The target is a phosphopantetheine-binding protein from Haliscomenobacter.

Target sequence: MAKKSKWTAEDRIIELIAWELNIPSSRINPHTDLVDDLYLDSVDKDLLIAKLESQFGVFLNQEQAAKIDTVRDASYFLQQNAA

Starting minibinder: MSKKELRKIMLFYIDRLRELISEYKSGKGSSASEEEIEEVAAKFEKLLDKSNGNDPEVEAEFEEVMSQ

Here is the predicted structure of the unmutated complex.
């Protein structure tokens, strides 16, 4: 099976969120707000971020995680912490 | 999120704690390292609370790591 590993980090994050939430990836874009648009409460948002950290093999500190509102925010911080 | 996925994420956090504590004990530690250990441990405990049914193996591993 071919993977989309050479697409952008935003593309990977969108696919992972779509899979986790069981929604079409076409419903998600970089401006999608995790709380306002995907209706995650704070606990669900924290869990999603933890899943993204696990999948990317990186860790965000509390200040970085608190700044994540949209998919683009998540992509920015996950890429910044990837070695 | 399934219980299996949550367990996987909790184990990922435990591995990170192992790394941070090892670095701290080797003399590379700083106040920033202690803060990071506390942050990751707090995030792990939130995940454990979300599991609600608890995972005794994961809990035991967490306790072992934090006791080092």
């Amino acid at each position: 099976m071919a993977k989309k590993s050479k697409w952008t980090a935003e593309d990977r994050i969108i696919e992972l969120i779509a899979w986790e939430l069981n929604i079409p990836s076409s419903r998600i874009n970089p401006h999608t707000d995790l709380v306002d648009d995907l209706y995650l409460d704070s606990v669900d948002k924290d869990l999603l971020i933890a899943k993204l950290e696990s999948q990317f093999g990186v860790f965000l500190n509390q200040e970085q995680a608190a700044k994540i509102d949209t998919v683009r925010d998540a992509s920015y911080f996950l890429q910044q912490n990837a070695a | 999120m399934s219980k299996k996925e949550l367990r996987k994420i909790m184990l990922f956090y435990i591995d990170r704690l192992r790394e941070l504590i090892s670095e701290y004990k080797s003399g590379k530690g700083s106040s920033a390292s202690e803060e990071e250990i506390e942050e990751v441990a707090a995030k792990f405990e939130k995940l454990l609370d979300k599991s609600n049914g608890n995972d005794p193996e994961v809990e035991a591993e967490f306790e072992e790591v934090m006791s080092q």

Every structure and outcome here reflects a computed prediction of the interface, and none was measured in the lab.

The first variant combined Phe12His, Tyr13Ile and Arg16Met in the binder's first helix, and was expected to be a far weaker binder than the start. Phe12 had lain against the target's Glu53, Ser54, Gly57 and Phe59, where a helix runs into a loop. Tyr13 had packed on the target's Ala50 and Phe59 and hydrogen-bonded to its Glu53, while Arg16 also leaned on Phe59. The variant could not be placed reliably, perhaps because all three side chains around that target ring were altered at once.

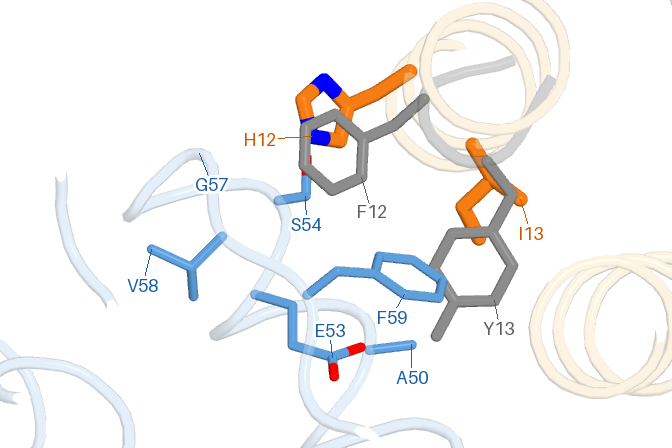
Phe12His and Tyr13Ile near the target's Ala50, Glu53 and Phe59, with old side chains gray, new ones orange and target residues blue. Only one of the repeated predictions is pictured each time, with dashes for its possible hydrogen bonds; a bond that most other predictions lack is treated as absent in the text.

Leu47Ala and Asp49Lys, in the second helix, were together expected to enhance affinity. The binder's Leu47 had packed against the target's own Leu47, which the alanine only grazed, and position 49 made no lasting contact in either form. In this model the binder's Lys46 and Lys50 formed salt bridges with the target's Asp46 and Asp44, respectively. A smaller side chain may have let the helix settle closer, though the charge reversal could also have mattered. This became the best design so far.

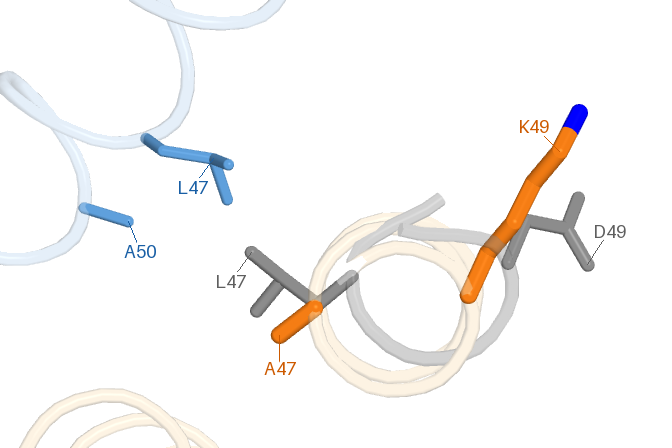
Leu47Ala and Asp49Lys, with the target's Leu47 and Ala50.

Next came Glu5Ala, Ile9Leu and Tyr13Arg, computed to be highly unfavorable. Along the first helix, Glu5 had only brushed the target's Lys51, but Ile9 had packed on both Ala50 and Lys51. Leucine keeps that hydrophobic character in a different shape, while arginine replaces the flat tyrosine ring with a flexible, charged chain. No dependable complex emerged, and the design was set aside.

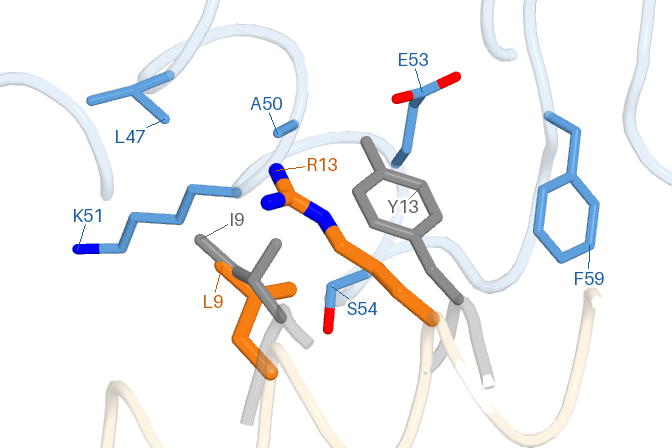
Tyr13Arg and Ile9Leu overlaid on the earlier pose, near the target's Ala50, Lys51, Glu53 and Phe59.

A variant carrying Met1Leu, Glu5Asp and Glu39Met was expected to reduce affinity sharply. Met1, at the binder's amino terminus, had packed on the target's Glu20, Leu47 and Lys51, and its backbone had hydrogen-bonded to Glu20. Glu5 and the second helix's Glu39 made only glancing contacts, the latter with the target's Asn61 and Gln62. Branched leucine may fit less easily than flexible methionine, but the binding mode was too uncertain to tell.

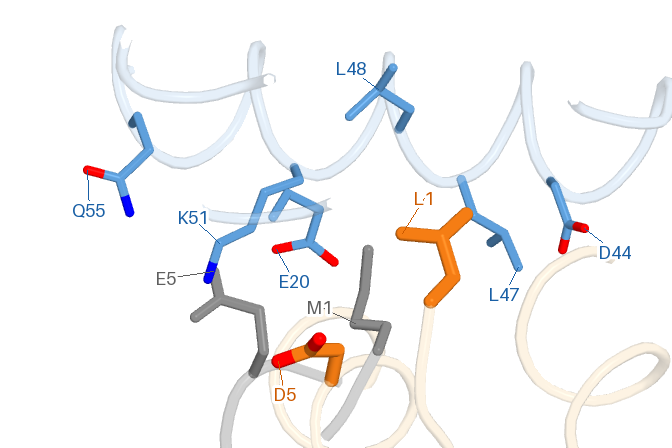
Met1Leu and Glu5Asp, with the target's Glu20, Leu47 and Lys51.

Glu5Lys, Ile9Pro and Phe12Asp gave what was expected to be a much weaker binder, with no trustworthy placement. Each change offered a plausible reason. Lysine brought a positive charge near the target's Lys51, proline removed a backbone hydrogen-bond donor from the first helix, and aspartate put a negative charge where a ring had rested on the target's Glu53.

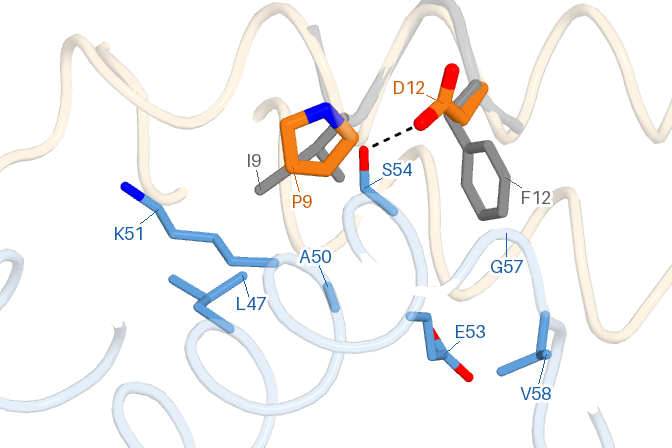
Ile9Pro and Phe12Asp beside the target's Ala50, Lys51, Glu53 and Ser54.

The combination of Tyr13Phe, Lys46Leu and Ser51Ala was computed to be strongly unfavorable. Phenylalanine retains the ring but lacks the hydroxyl, the natural partner for the target's Glu53. In the second helix, leucine could not preserve Lys46's salt bridge to the target's Asp46, while Ser51 had no regular contact to lose. With the interface left unresolved, this variant alone could not separate these effects.

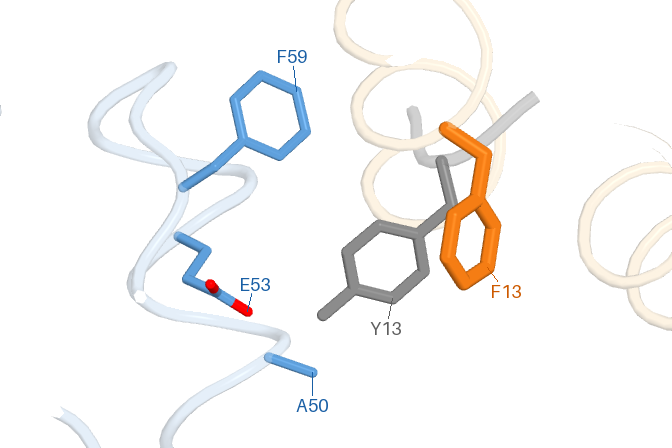
Tyr13Phe superimposed on the earlier pose, with the target's Ala50, Glu53 and Phe59.

A large drop in affinity was expected from Tyr13His, Lys43Arg and Lys50Leu. Lys43, in the second helix, had formed a salt bridge with the target's Glu53 and a hydrogen bond to the backbone of its Leu60. Arginine keeps the charge but has a broader tip, and histidine has less reach than tyrosine, so both of Glu53's polar partners were disturbed. Lys50 had paired with the target's Asp44 and packed on its Leu47. The new contacts could not be read with confidence.

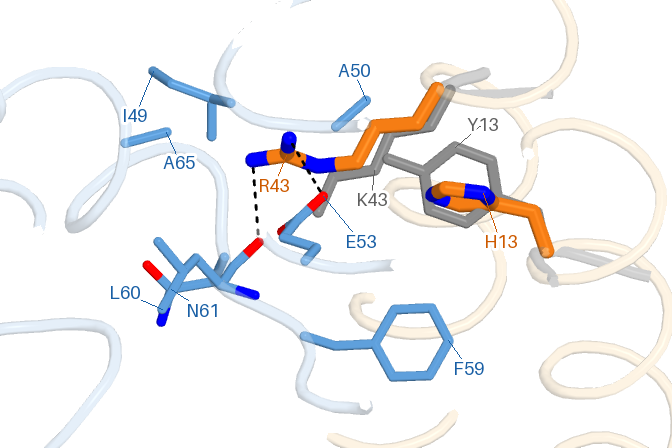
Lys43Arg and Tyr13His, with the target's Glu53, Phe59 and Leu60.

With Lys8Leu, Tyr13Leu and Glu39Asp, the design was expected to bind far more weakly and had no well-defined position on the target. Lys8, in the first helix, had merely skimmed the target's Ser54, and Glu39's contacts were similarly light. Tyr13 was therefore the likeliest loss, since leucine supplies neither an aromatic face for the target's Phe59 nor a hydrogen bond for its Glu53.

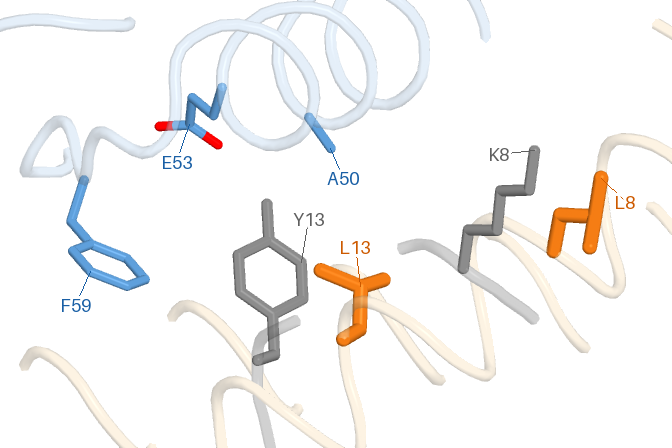
Tyr13Leu and Lys8Leu, with the target's Ala50, Glu53 and Phe59.

Met1Ala, Arg16Gln and Lys46Arg were computed to be very unfavorable as a set. Alanine is too short to repeat Met1's packing on the target's Glu20, Leu47 and Lys51, and glutamine offers its Phe59 less surface than arginine did. Arg46 could in principle still have paired with the target's Asp46, but the model gave no credible arrangement in which to check.

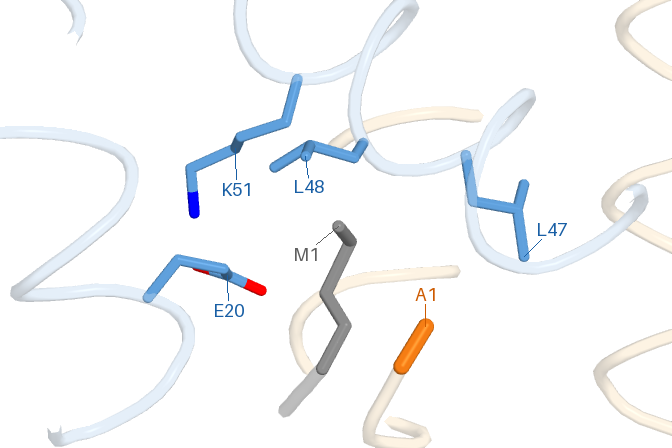
Met1Ala near the target's Glu20, Leu47 and Lys51.

The variant with Glu5Arg, Phe12Met and Tyr13Gly was expected to lose much of its affinity, and its docking was uncertain. It lacked both rings that had covered the target's surface from Ala50 to Phe59. Methionine is hydrophobic but not flat, and glycine leaves a gap while tending to loosen a helix. Arg5 also risked repulsion from the target's Lys51.

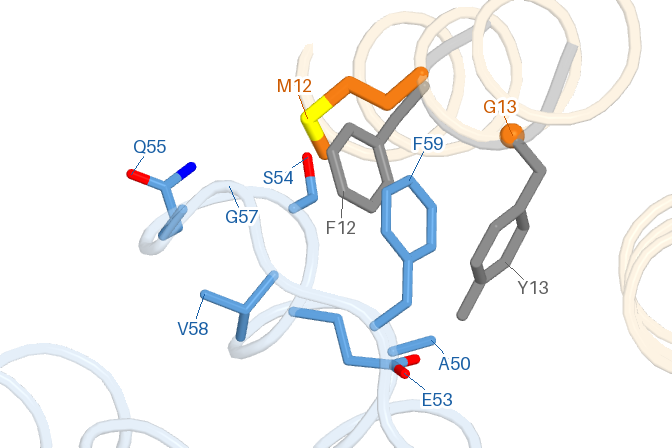
Phe12Met and Tyr13Gly laid onto the earlier pose, with the target's Ala50, Glu53, Ser54 and Phe59.

Met1Trp with Lys8Val was expected to reduce affinity, though less severely. Tryptophan kept the packing on the target's Glu20, Leu47 and Lys51, reached its Leu48, and hydrogen-bonded to its Asp44, but the backbone bond to Glu20 disappeared. Val8 lost the faint contact with the target's Ser54. Extra contacts thus did not make a better design, possibly because the bulky ring displaced the terminus or because valine suits a helix poorly.

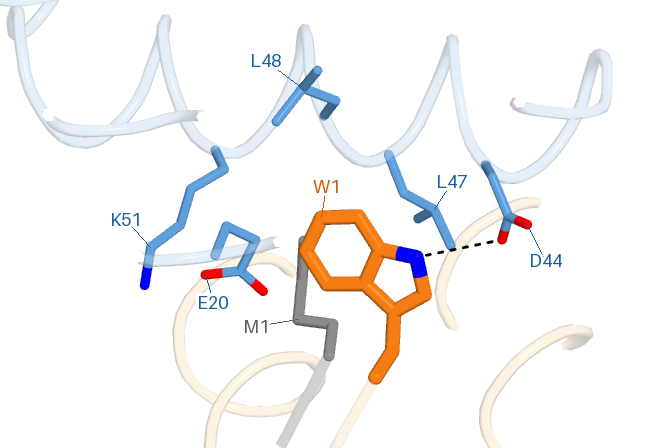
Met1Trp among the target's Glu20, Asp44, Leu47, Leu48 and Lys51.

Arg16Asp, Glu39Lys and Lys46Phe produced a much weaker binder by prediction, with no settled interface. Short, negative aspartate seems a poor substitute for arginine against the target's Phe59. The other changes reversed a charge near the target's Gln62 and put a bulky ring where lysine had met its Asp46.

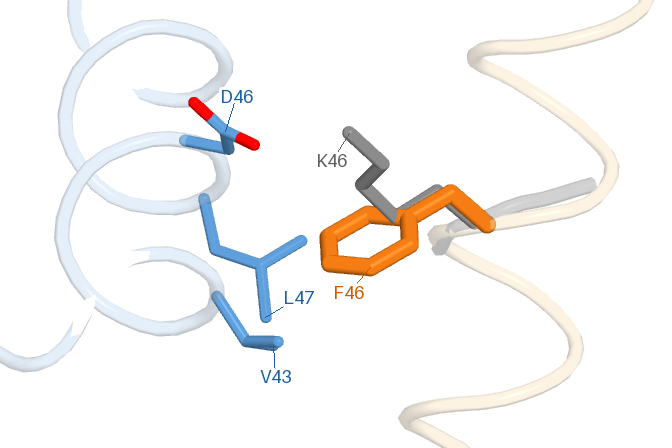
Lys46Phe overlaid on the earlier pose, beside the target's Val43, Asp46 and Leu47.

Glu5Lys, Arg16Lys and Lys43Leu were likewise computed to be highly unfavorable. Leucine can make neither of Lys43's polar bonds, to the target's Glu53 and the Leu60 backbone. Lys16 kept the charge but lacked arginine's flat end for resting on the target's Phe59, and Lys5 again brought like charges together. No convincing complex was found, so the best design so far remained the Leu47Ala and Asp49Lys variant.

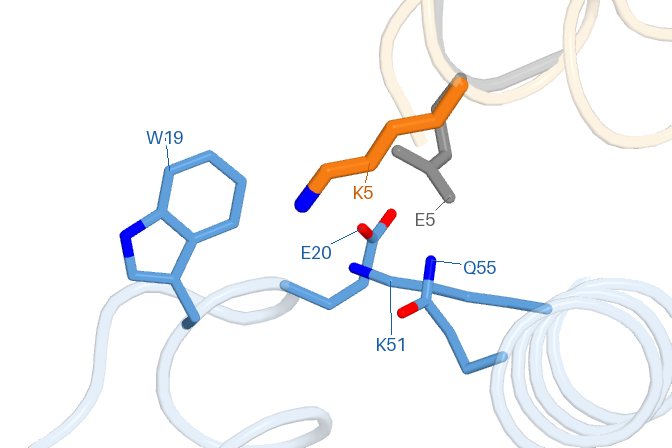
Glu5Lys superimposed on the earlier pose, with the target's Trp19, Glu20 and Lys51.

Lys8Glu, Ser31Pro and Ser51Ala were expected to make a stronger binder. None of the new residues touched the target consistently. Lys8's light contact with the target's Ser54 went, as did Met1's packing on its Lys51, so the contacts did not explain the gain. Proline near the start of the second helix and alanine near its end may have steadied the fold. All three changes were carried forward.

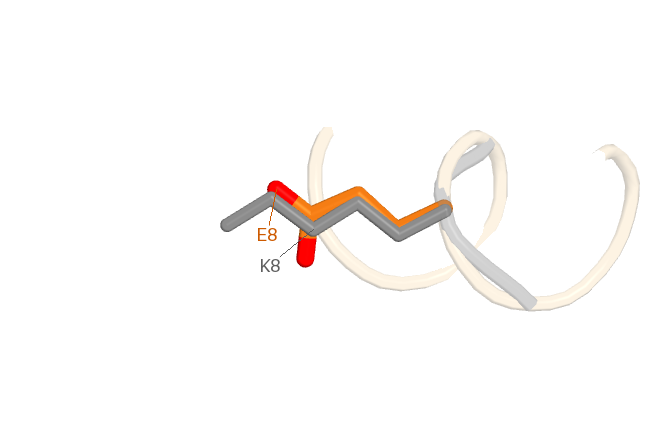
Lys8Glu, with no target residue near enough to be drawn.

On that background, Lys46Leu and Asn54Asp were expected to reduce affinity greatly. The binder adopted a different pose, in which Leu46 made no persistent contact in place of lysine's salt bridge to the target's Asp46. Position 54, in a binder loop, stayed off the interface. The pair made the binder more negative, which might suit this acidic target poorly, but neither change was tested alone.

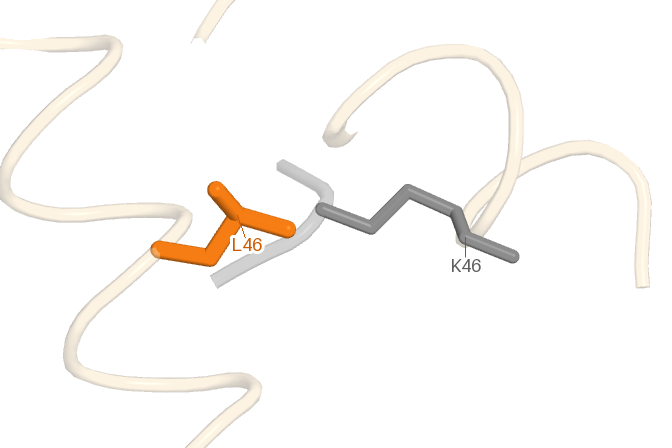
Lys46Leu with the old binder laid onto the new pose, and no target residue close enough to show.

Asp15Ala, Lys46Leu and Val58Ala were computed to be strongly unfavorable, leaving the binder without a reliable placement. Asp15 in the first helix and Val58 in the third had no sustained target contacts, so the only known contact at stake was Lys46's salt bridge to the target's Asp46. Trimming Val58 might also have loosened the binder's own packing.

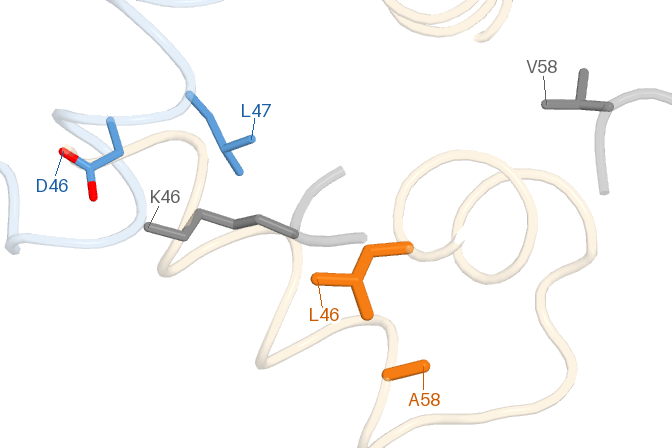
Lys46Leu and Val58Ala overlaid on the earlier pose, with the target's Asp46 and Leu47.

Lys46Leu was then combined with Leu48Tyr and Lys50Ala, and the variant was expected to enhance affinity. Leu46 now packed on the target's Asp46 and Leu47. The binder's Ala50 kept the contact with that leucine while giving up the salt bridge to the target's Asp44, and Tyr48 made no steady contact. Both salt bridges were therefore dispensable in this setting, and the earlier losses with Leu46 evidently depended on the residues accompanying it. Leucine beside a small alanine may form a better nonpolar patch for the target's Leu47, although a contribution from Tyr48 could not be excluded. This became the best design so far.

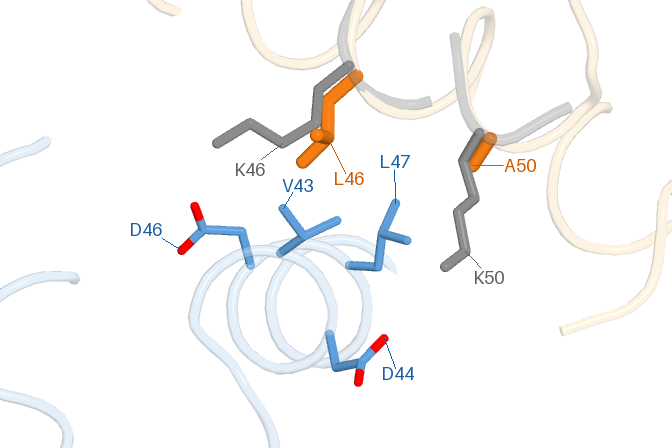
Lys46Leu and Lys50Ala, with the target's Val43, Asp44, Asp46 and Leu47.

Phe12Ser and Ala47Trp were expected to yield a far weaker binder, and no secure pose was obtained. Serine removed the ring spanning the target's Glu53, Ser54, Gly57 and Phe59. Tryptophan added great bulk where alanine had just grazed the target's Leu47. A hole at one site and crowding at the other were both plausible causes.

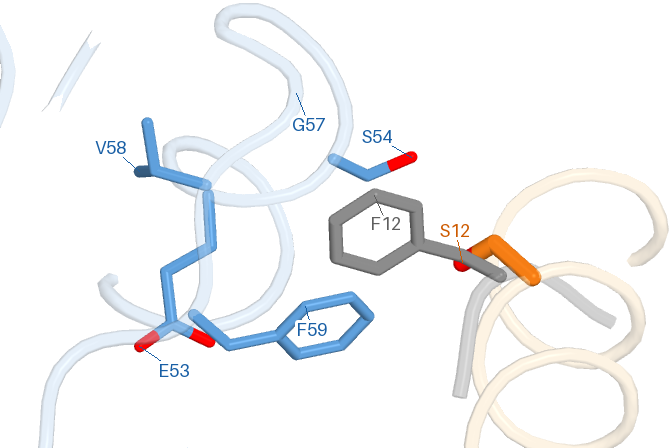
Phe12Ser beside the target's Glu53, Ser54, Gly57 and Phe59.

Glu35Lys and Val40Thr in the second helix, with Pro56Lys in the third, were computed to be favorable and were kept. None of these positions held a steady target contact before or after, but nearby Glu39 gained packing on the target's Gln62. The benefit was presumably indirect, through a small adjustment of the helix or added positive charge facing an acidic protein.

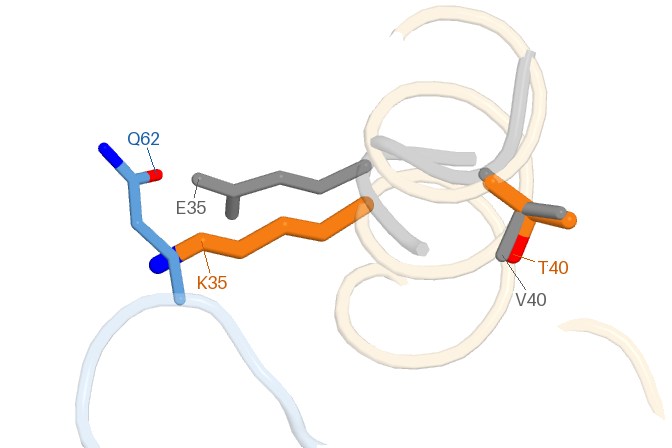
Glu35Lys and Val40Thr, with the target's Gln62.

That variant was the best overall, with a confidently modelled interface and an expected affinity far above that of the start.

Final sequence: MSKKELREIMLFYIDRLRELISEYKSGKGSPASEKEIEETAAKFELAYKAANGNDKEVEAEFEEVMSQ

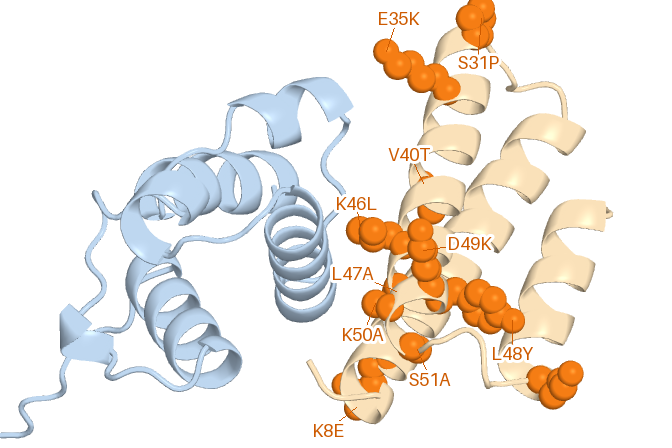
The final complex, with the target pale blue, the binder pale orange and side chains that differ from the start as orange spheres.

For this target, the predictions favored keeping the first helix's contact face intact. That meant Ile9 as a hydrophobic partner for the target's Ala50 and Lys51, Phe12 as a flat ring across Glu53 to Phe59, Tyr13 to pack on Ala50 and Phe59 while hydrogen-bonding to Glu53, and Arg16 against Phe59. From the second helix, Lys43 supplied a positive charge for the target's Glu53 and a donor for the Leu60 backbone. Every variant that altered one of these binder residues was computed to be far worse, although always alongside other changes.

At the edges, the models favored flexible Met1 on the target's Leu47 and Lys51, Glu5 pairing with Lys51 despite the like charge of nearby Glu20, and Glu39 packing on Gln62 and hydrogen-bonding to its backbone. Around the target's Leu47 they favored modest nonpolar side chains, with Leu46, Ala47 and Ala50 in the binder. They argued against stripping the aromatic pair, removing Glu53's polar partners, putting a positive charge at binder position 5, or placing bulky rings at positions 1, 46 and 47. The predicted gains came from reshaping the second helix's contact with the target's Leu47 and from changes outside the interface, with the central contacts left in place.